The starting design is a nanobody modelled against an acyl-CoA-binding protein from Comamonadaceae, and it meets this largely helical target with all three of its CDR loops. Structures and binding effects alike are computed, and none has been tested by experiment.

Target sequence: MSDLNTAFEAAKEAALNMSERPDNQTLLKLYGLYKQGAHGDNNEPKPGFTDFVASAKWNAWNQCKGMAQDDAKQQYIDMIQELL

Starting design: EVQLQASGGGLVQAGGSLRLSCAASGRTNFILATAWFRQAPGKEREFVTAIDLIAGITSYTDSVKGRFTISRDNAKNTVYLEMNSLKPEDTAVYYCATQGLFEKGGVGSLEAYTYWGQGTQVTVSS

Structure prediction before any mutation:
């Protein structure tokens, strides 16, 4: 297991311990990078119009499309470290 | 771990009003939506209403539209449910629940919610 994967897995837990809530754009970017790192490109169907949270999450993941999984993992880790 | 405290239930006559509160504590930074569900005796838990913490968009099940209003106070990490024109059919235990950043599913689905309050009883007499 690479050091990157170990750090990626640990960073999710570290994020839960943040002292302040990041703004909504930051939260959604973290989600998108997490999904891109863990699963790769978003190939899921777009959620229905009435579910704003699901739509926002889908869109944040979709904005990462094409990013290599290891790049997304590193960006996720870096972003969490700056927020701590 | 998110802890949810639901309160404000009680006994009220038909046509009356109640205000429910759902206070959140613990690891609350990743909460993206709060919902109320209700469960009448012998029935399945059903969606009542939700508010998202991204844009403040609300949704309501058809039977409560125009009578119930969901709102939030971000400074207190608390979501409120104003219940007006109550009917005996509204009698149920009301549960609040939260959906976080990493949960899957839609706002109206039971499976979208990881953390649940203990519930508060609402009883509407005819």
């Amino acid at each position: 297991m690479s050091d990157l994967n170990t750090a990626f897995e640990a960073a999710k837990e570290a994020a839960l311990n943040m002292s302040e809530r990041p703004d909504n754009q930051t939260l959604l970017k973290l989600y998108g990078l997490y999904k891109q790192g863990a699963h790769g490109d978003n190939n899921e169907p777009k959620p229905g119009f009435t579910d704003f949270v699901a739509s926002a999450k889908w869109n944040a993941w979709n904005q990462c499309k094409g990013m290599a999984q290891d790049d997304a993992k590193q960006q996720y880790i870096d972003m969490i470290q700056e927020l701590l | 771990e998110v802890q949810l405290q639901a309160s404000g239930g009680g006994l009220v006559q038909a046509g009356g009003s109640l205000r429910l509160s759902c206070a959140a504590s613990g690891r609350t930074n990743f909460i993206l939506a709060t919902a109320w569900f209700r469960q009448a005796p012998g029935k399945e838990r059903e969606f009542v209403t939700a508010i998202d913490l991204i844009a403040g968009i609300t949704s309501y099940t058809d039977s409560v539209k125009g009578r119930f209003t969901i709102s939030r106070d971000n400074a207190k990490n608390t979501v409120y449910l104003e219940m007006n024109s109550l009917k005996p059919e509204d009698t149920a235990v009301y549960y609040c629940a939260t959906q976080g950043l990493f949960e899957k599913g839609g706002v109206g689905s039971l499976e979208a919610y990881t953390y649940w309050g203990q519930g508060t009883q609402v009883t509407v007499s005819s």

Numbering runs sequentially along each chain rather than by an antibody scheme, and residues are the binder's unless assigned to the target. In CDR1, Arg27 forms a salt bridge with target Glu13, Asn29 and Ile31 hydrogen-bond to the target loop spanning Met18 to Arg21, and Phe30 lies against nonpolar side chains nearby. CDR2 gathers around target Asn24, Phe52 and Val53. In CDR3, Leu101 rests on target Leu27 and Tyr31, Phe102 rests on target Lys12 and Tyr34, and the backbone hydrogen-bonds to target Lys57 and Asp51. Each design is compared with the parent sequence, the best found up to that point.

### Design 1: Phe30→Leu

If the binder takes on Phe30→Leu, its engagement with the target is predicted to be enhanced. In CDR1, the phenylalanine touches target Ala15, Leu16, Met18 and Leu27, whereas leucine keeps only the first two. The backbone of Leu53 also loses its hydrogen bond to target Asn24. Leucine still suits this nonpolar patch, but the contacts do not explain the gain. The substitution is carried forward.

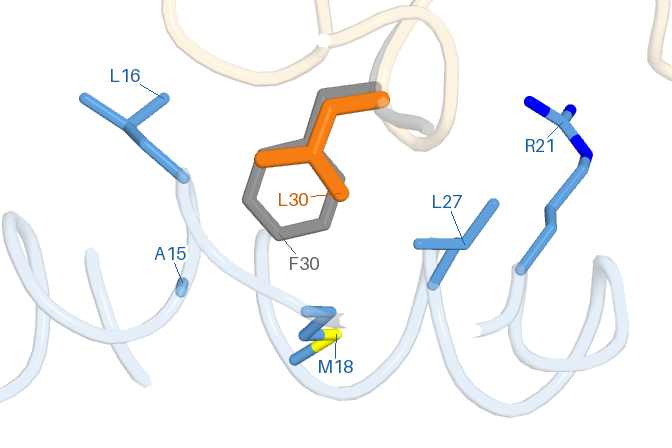
Phe30→Leu beside target Ala15, Leu16, Met18 and Leu27, with the old side chain in gray, the new one in orange and target residues in blue. Throughout, dashed lines are the polar contacts of just the one model drawn; the description keeps to bonds found in a majority of the models.

### Design 2: Asp52→Tyr

Binding is evaluated for Asp52→Tyr, which is predicted to hurt it severely. The aspartate in CDR2 sits against target Val53, but with tyrosine the complex cannot be modelled with confidence. There may be too little room for a ring, although no reliable structure is available to show this. Asp52 stays.

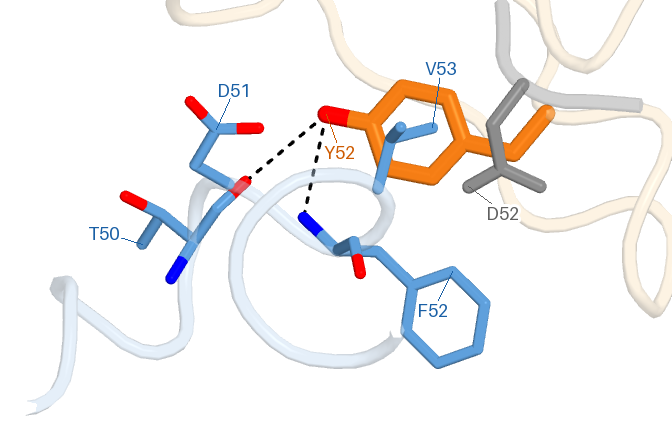
Asp52→Tyr near target Thr50, Asp51, Phe52 and Val53.

### Design 3: Ile54→Phe and Lys104→Asp

With Ile54→Phe and Lys104→Asp, predicted binding improves relative to the parent sequence. In CDR2, Phe54 keeps the isoleucine's packing against target Asn24, Phe52 and Val53 and adds Leu28, while giving up a backbone hydrogen bond to Asn24. In CDR3, Lys104 has no persistent partner, whereas aspartate lies against target Tyr31, hydrogen-bonds to it and forms a salt bridge with target Lys35. Elsewhere, Phe102 reaches target Tyr76 and Ala55 leaves target Phe52.

Fuller nonpolar packing and a complementary charge are both plausible contributors, and this design cannot separate them. Both substitutions are retained.

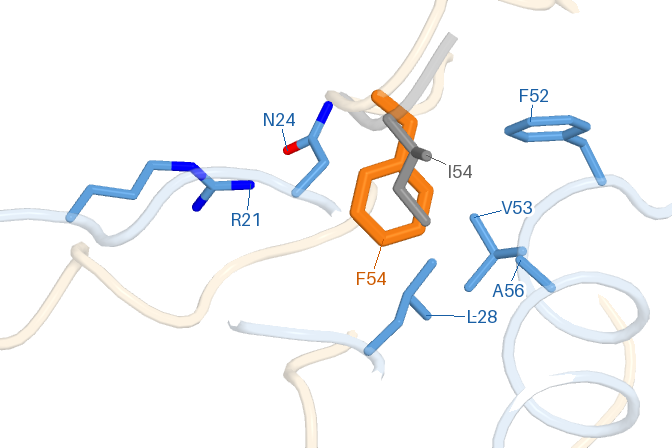
Ile54→Phe among target Asn24, Leu28, Phe52 and Val53.

### Design 4: Asp52→Glu

The prediction for Asp52→Glu is poorer binding. Glutamate keeps the charge and, being one carbon longer, touches target Phe52 as well as Val53, while Asn29 loses its packing against target Glu20. Pushing a carboxylate farther into nonpolar surroundings may cost more than the added contact returns. The parent sequence stands.

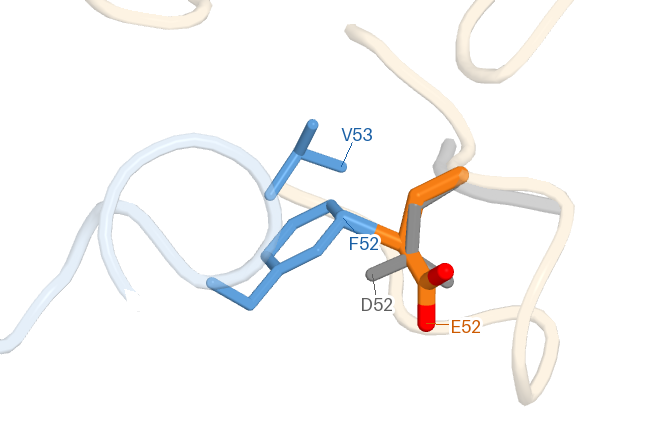
Asp52→Glu beside target Phe52 and Val53.

### Design 5: Phe54→Asn

If Phe54→Asn is introduced, binding is expected to be impaired. Asparagine touches and hydrogen-bonds to target Asn24, but abandons the ring's contacts with target Leu28, Phe52 and Val53. One polar bond apparently cannot replace that hydrophobic packing, and Phe54 is kept.

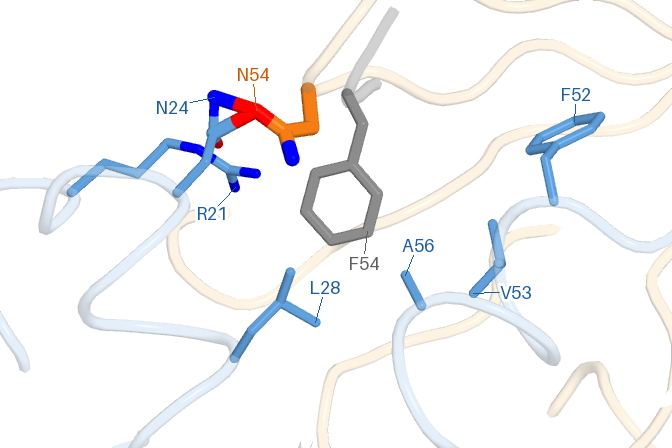
Phe54→Asn near target Asn24, Leu28, Phe52 and Val53.

### Design 6: Phe54→Trp

It would seem that Phe54→Trp leaves predicted affinity lower. The larger ring retains target Asn24, Leu28 and Val53, but trades target Phe52 for Ala56. Asparagine also loses Phe52, which suggests that the site rewards a nonpolar side chain shaped to reach that residue, rather than bulk alone. Phe54 remains.

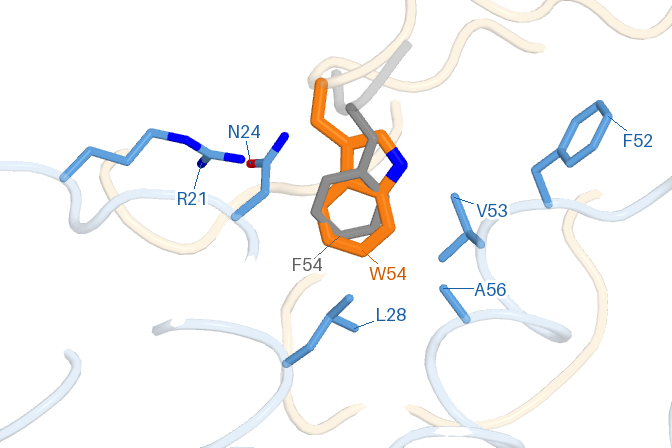
Phe54→Trp among target Asn24, Leu28, Phe52, Val53 and Ala56.

### Design 7: Leu32→Val

A binder that takes on Leu32→Val is predicted to engage the target more strongly. The CDR1 leucine presses against target Val53, whereas valine only grazes target Val53 and Lys57. Phe54 now gains a backbone hydrogen bond to target Asn24 and packing with target Leu27, and Ala55 returns to target Phe52, although Phe102 loses a contact with target Ala15. The shorter side chain may let CDR2 settle more closely. Val32 joins the parent sequence.

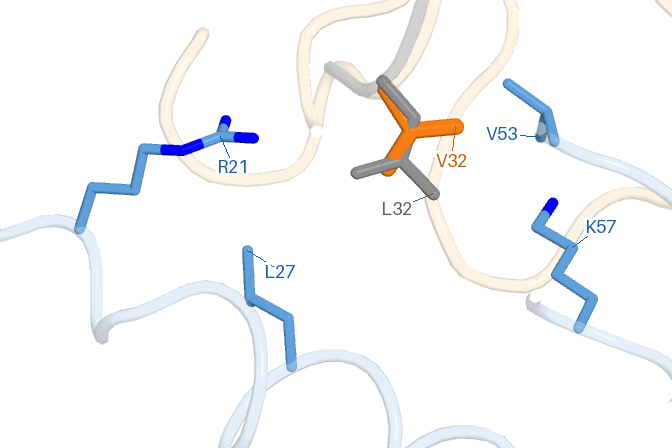
Leu32→Val near target Arg21, Leu27, Val53 and Lys57.

### Design 8: Asp52→Glu with Val32 in place

Evaluated in the new parent sequence, Asp52→Glu hurts predicted binding. Aspartate now touches both target Phe52 and Val53, so glutamate adds no partner, and Phe54 loses target Leu27. The extra length again seems hard to accommodate, and the substitution is dropped.

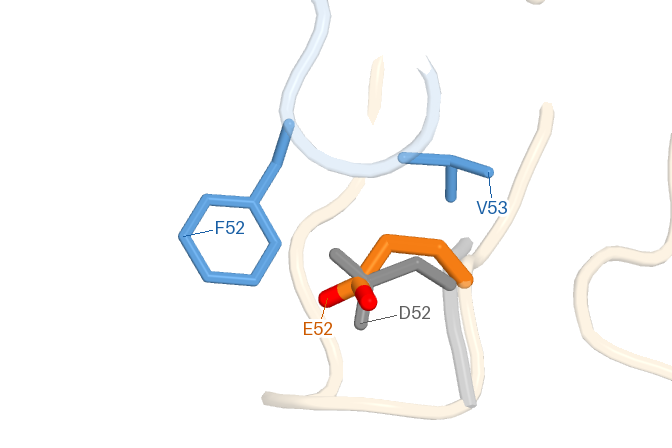
Asp52→Glu against target Phe52 and Val53.

### Design 9: Glu103→Asp and Val107→Tyr

With Glu103→Asp and Val107→Tyr, computed binding deteriorates. Both CDR3 positions keep their backbone hydrogen bonds, 103 to target Lys57 and 107 to target Asp51, and the tyrosine lies against Asp51 as the valine does. Phe102 even gains target Tyr31. These contacts neither account for the loss nor assign it to one substitution, and neither is kept.

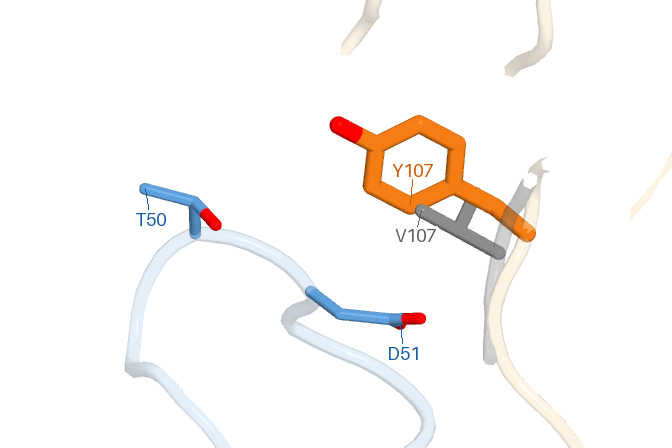
Val107→Tyr beside target Thr50 and Asp51.

### Design 10: Phe102→Tyr

For Phe102→Tyr, the prediction is that binding is essentially unaffected. The CDR3 ring stays against target Lys12 and Tyr34, and its packing with target Tyr76 gives way to a hydrogen bond. A hydroxyl must shed water to form such a bond, which may explain the even exchange. Phe102 stays.

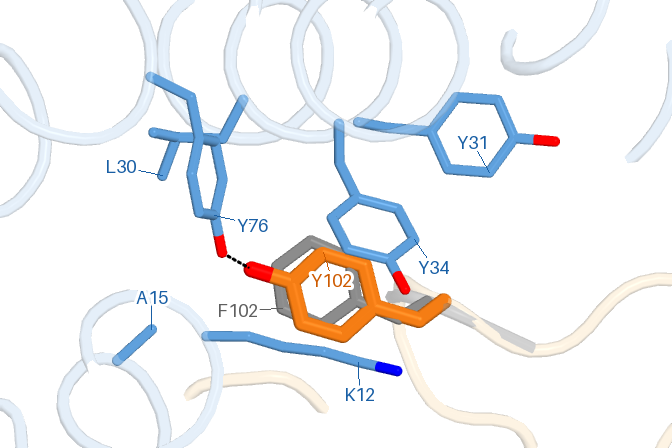
Phe102→Tyr among target Lys12, Tyr34 and Tyr76.

### Design 11: Ala55→Arg

If Ala55→Arg is introduced, little change in binding is expected. Both side chains touch target Phe52 from CDR2, and arginine finds no charged partner. Its added length probably extends into solvent. Ala55 is retained.

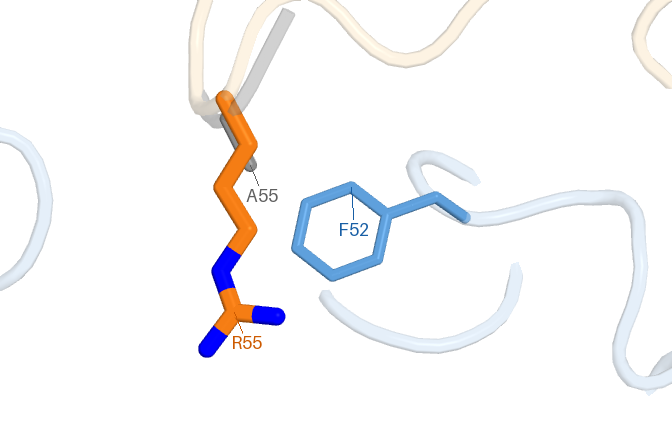
Ala55→Arg beside target Phe52.

### Design 12: Ala33→Glu

Ala33→Glu seems to leave predicted affinity about where it was. The CDR1 alanine scarcely reaches target Val53, while glutamate rests on it but brings a negative charge close to target Asp51. Leu53 gains a backbone hydrogen bond to target Arg21, and Phe102 gains target Ala15. Repulsion may offset these additions, and the substitution is not adopted.

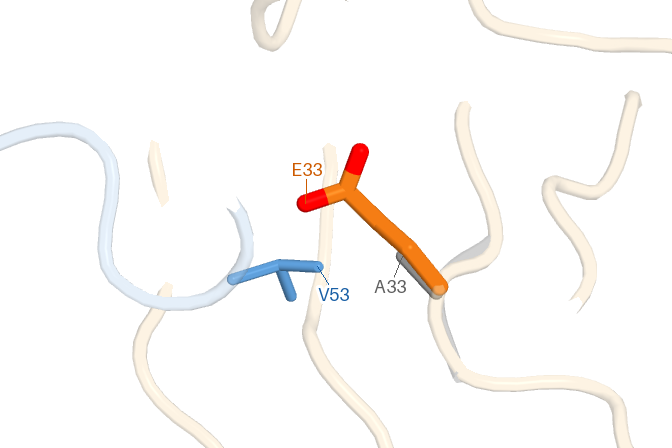
Ala33→Glu beside target Val53.

### Design 13: Asp52→Glu and Ser59→Ala

If the binder takes on Asp52→Glu and Ser59→Ala, its predicted engagement is impaired. Glu52 keeps target Val53 but loses target Phe52, and Ala59, also in CDR2, gives up the serine's faint contact with target Thr50. Phe54 gains target Ala56 at the expense of Leu27, Phe52 and Val53. Glutamate alone is unfavorable in this parent sequence, so it is the likelier cause, though the alanine's share is unknown. Both are discarded.

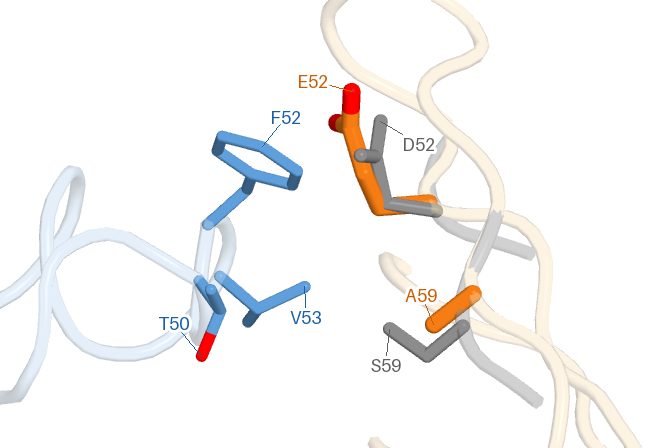
Asp52→Glu and Ser59→Ala near target Thr50, Phe52 and Val53.

### Design 14: Gly106→Pro

On evaluation, Gly106→Pro neither helps nor hurts predicted binding. Either residue merely brushes target Asp51. Proline restricts the backbone, and this part of CDR3 appears to accept the restriction without profiting from it. Gly106 remains.

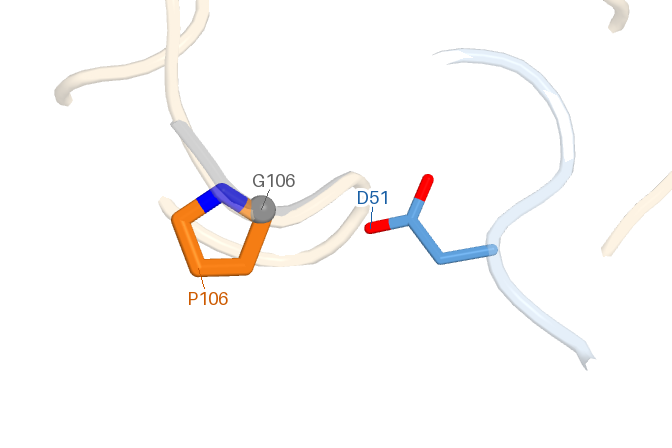
Gly106→Pro near target Asp51.

### Design 15: Ile31→Gln

With Ile31→Gln, modelled binding persists much as in the parent sequence. This CDR1 position hydrogen-bonds to target Arg21 through its backbone in both cases, which probably explains why a polar side chain can replace a nonpolar one. Leu53 gains its own backbone bond to that arginine without evident benefit. Ile31 is kept.

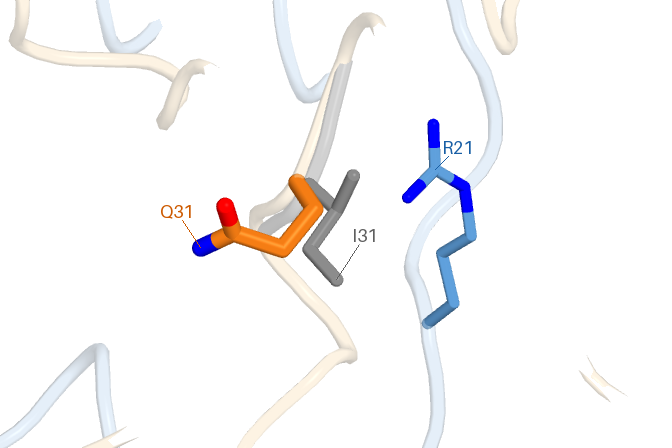
Ile31→Gln beside target Arg21.

### Design 16: Glu103→Asp and Gly106→Pro

Taken together, Glu103→Asp and Gly106→Pro leave predicted binding unaffected. Asp103 preserves the backbone hydrogen bond to target Lys57, and Pro106, like glycine, makes only marginal contact with target Asp51. The tolerance of Asp103 here points to Tyr107 as the probable liability in design 9, although tyrosine is not tested alone. The parent sequence is unchanged.

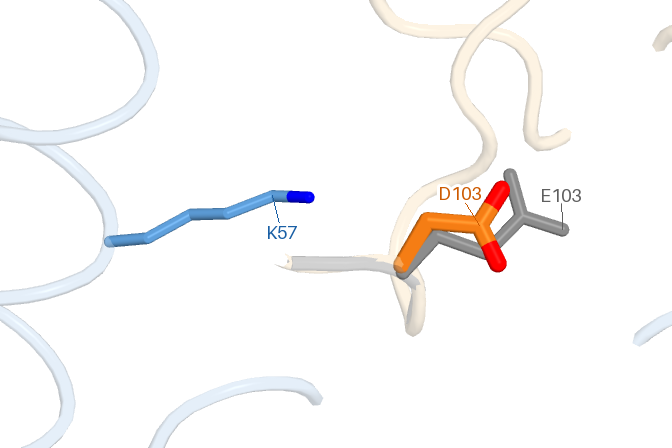
Glu103→Asp beside target Lys57.

### Design 17: Ala33→Glu and Phe102→Tyr

If Ala33→Glu and Phe102→Tyr are introduced together, no appreciable change in binding is predicted. Glu33 again gains packing on target Val53 while approaching the like charge of target Asp51, and Leu53 bonds to target Arg21. Tyr102 keeps target Lys12, Tyr34 and Tyr76 and adds a hydrogen bond to the last. Each substitution is neutral alone, the pair shows no synergy, and neither is retained.

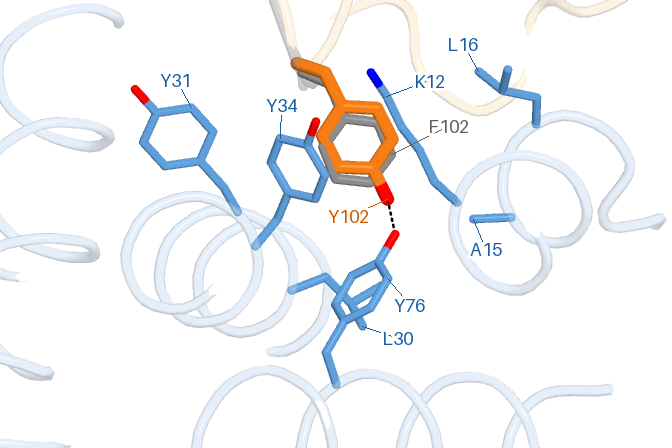
Phe102→Tyr with target Lys12, Tyr34 and Tyr76.

### Design 18: Ala33→Glu and Ile57→Arg

It would seem that Ala33→Glu with Ile57→Arg leaves computed affinity roughly level. Glu33 sits as before, on target Val53 and near target Asp51, while Arg57 in CDR2 takes over the isoleucine's contact with target Phe52. Leu53 gains its bond to target Arg21 and Phe102 reaches target Ala15, but Phe54 and Ala55 both lose target Phe52. Gains and losses may cancel, and the parent sequence stands.

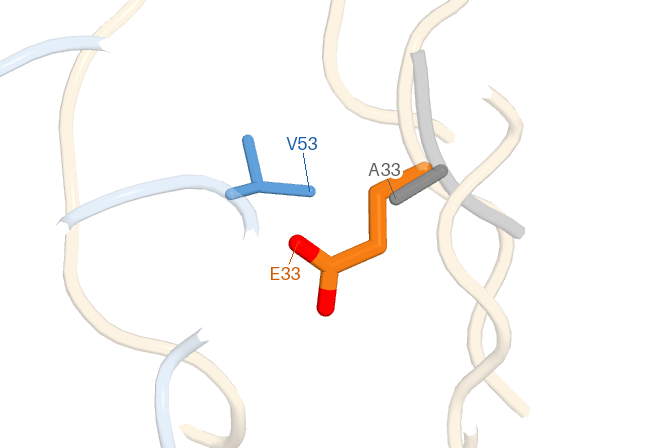
Ala33→Glu next to target Val53.

### Design 19: Leu30→Phe

If the binder takes on Leu30→Phe, its predicted engagement is preserved. The restored ring keeps target Ala15 and Leu16 and adds target Met18, Pro22, Leu27 and Leu30, yet the broader contact brings no advantage. Because leucine is favored in design 1, the preference at this position may depend on the surrounding sequence. The binder keeps Leu30.

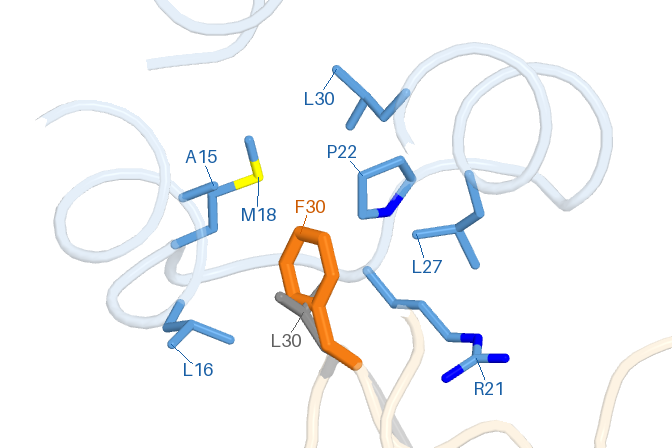
Leu30→Phe among target Ala15, Leu16, Met18, Pro22, Leu27 and Leu30.

### What the target favors

Design 7 is the best overall, combining Phe30→Leu, Leu32→Val, Ile54→Phe and Lys104→Asp. Its interface is modelled with confidence, and it is predicted to bind far better than the starting design.

Final design: EVQLQASGGGLVQAGGSLRLSCAASGRTNLIVATAWFRQAPGKEREFVTAIDLFAGITSYTDSVKGRFTISRDNAKNTVYLEMNSLKPEDTAVYYCATQGLFEDGGVGSLEAYTYWGQGTQVTVSS

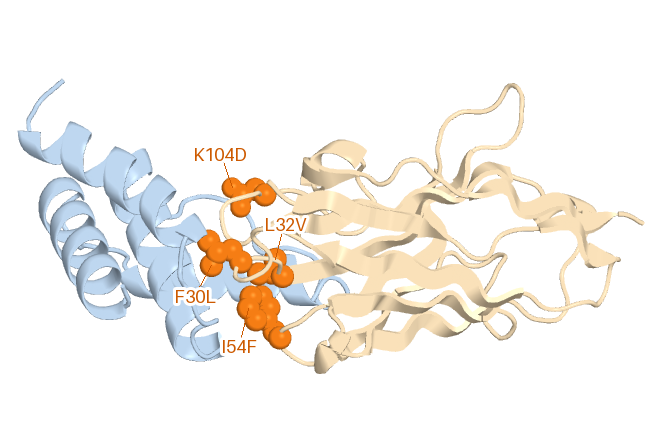
The final complex, with the target in pale blue, the binder in pale orange and the side chains that differ from the start as orange spheres.

The predictions favor well-fitted nonpolar side chains at the main packing sites. Position 54 prefers phenylalanine, which spans target Asn24, Leu27, Leu28, Phe52 and Val53, and position 32 does better with valine than with leucine. Position 30 accepts leucine or phenylalanine against target Ala15 and Leu16, and position 102 accepts phenylalanine or tyrosine against target Lys12, Tyr34 and Tyr76. Leu101, which is never varied, covers target Leu27 and Tyr31.

Polar contacts complete the modelled interface. Arg27 pairs with target Glu13 and Asp104 with target Lys35, although neither is tested alone. Asn29 and Ile31 hold the target loop around Arg21, while Gln99 and the CDR3 backbone hydrogen-bond to target Lys57. Positions 31, 33, 55, 57, 103 and 106 tolerate the replacements tried, without predicted gain.

The predictions argue against enlarging Asp52, whether to glutamate or especially to tyrosine, against asparagine or tryptophan at 54, and more tentatively against tyrosine at 107. On this target, they favor side chains that fit without disturbing their neighbors over those that simply add contacts.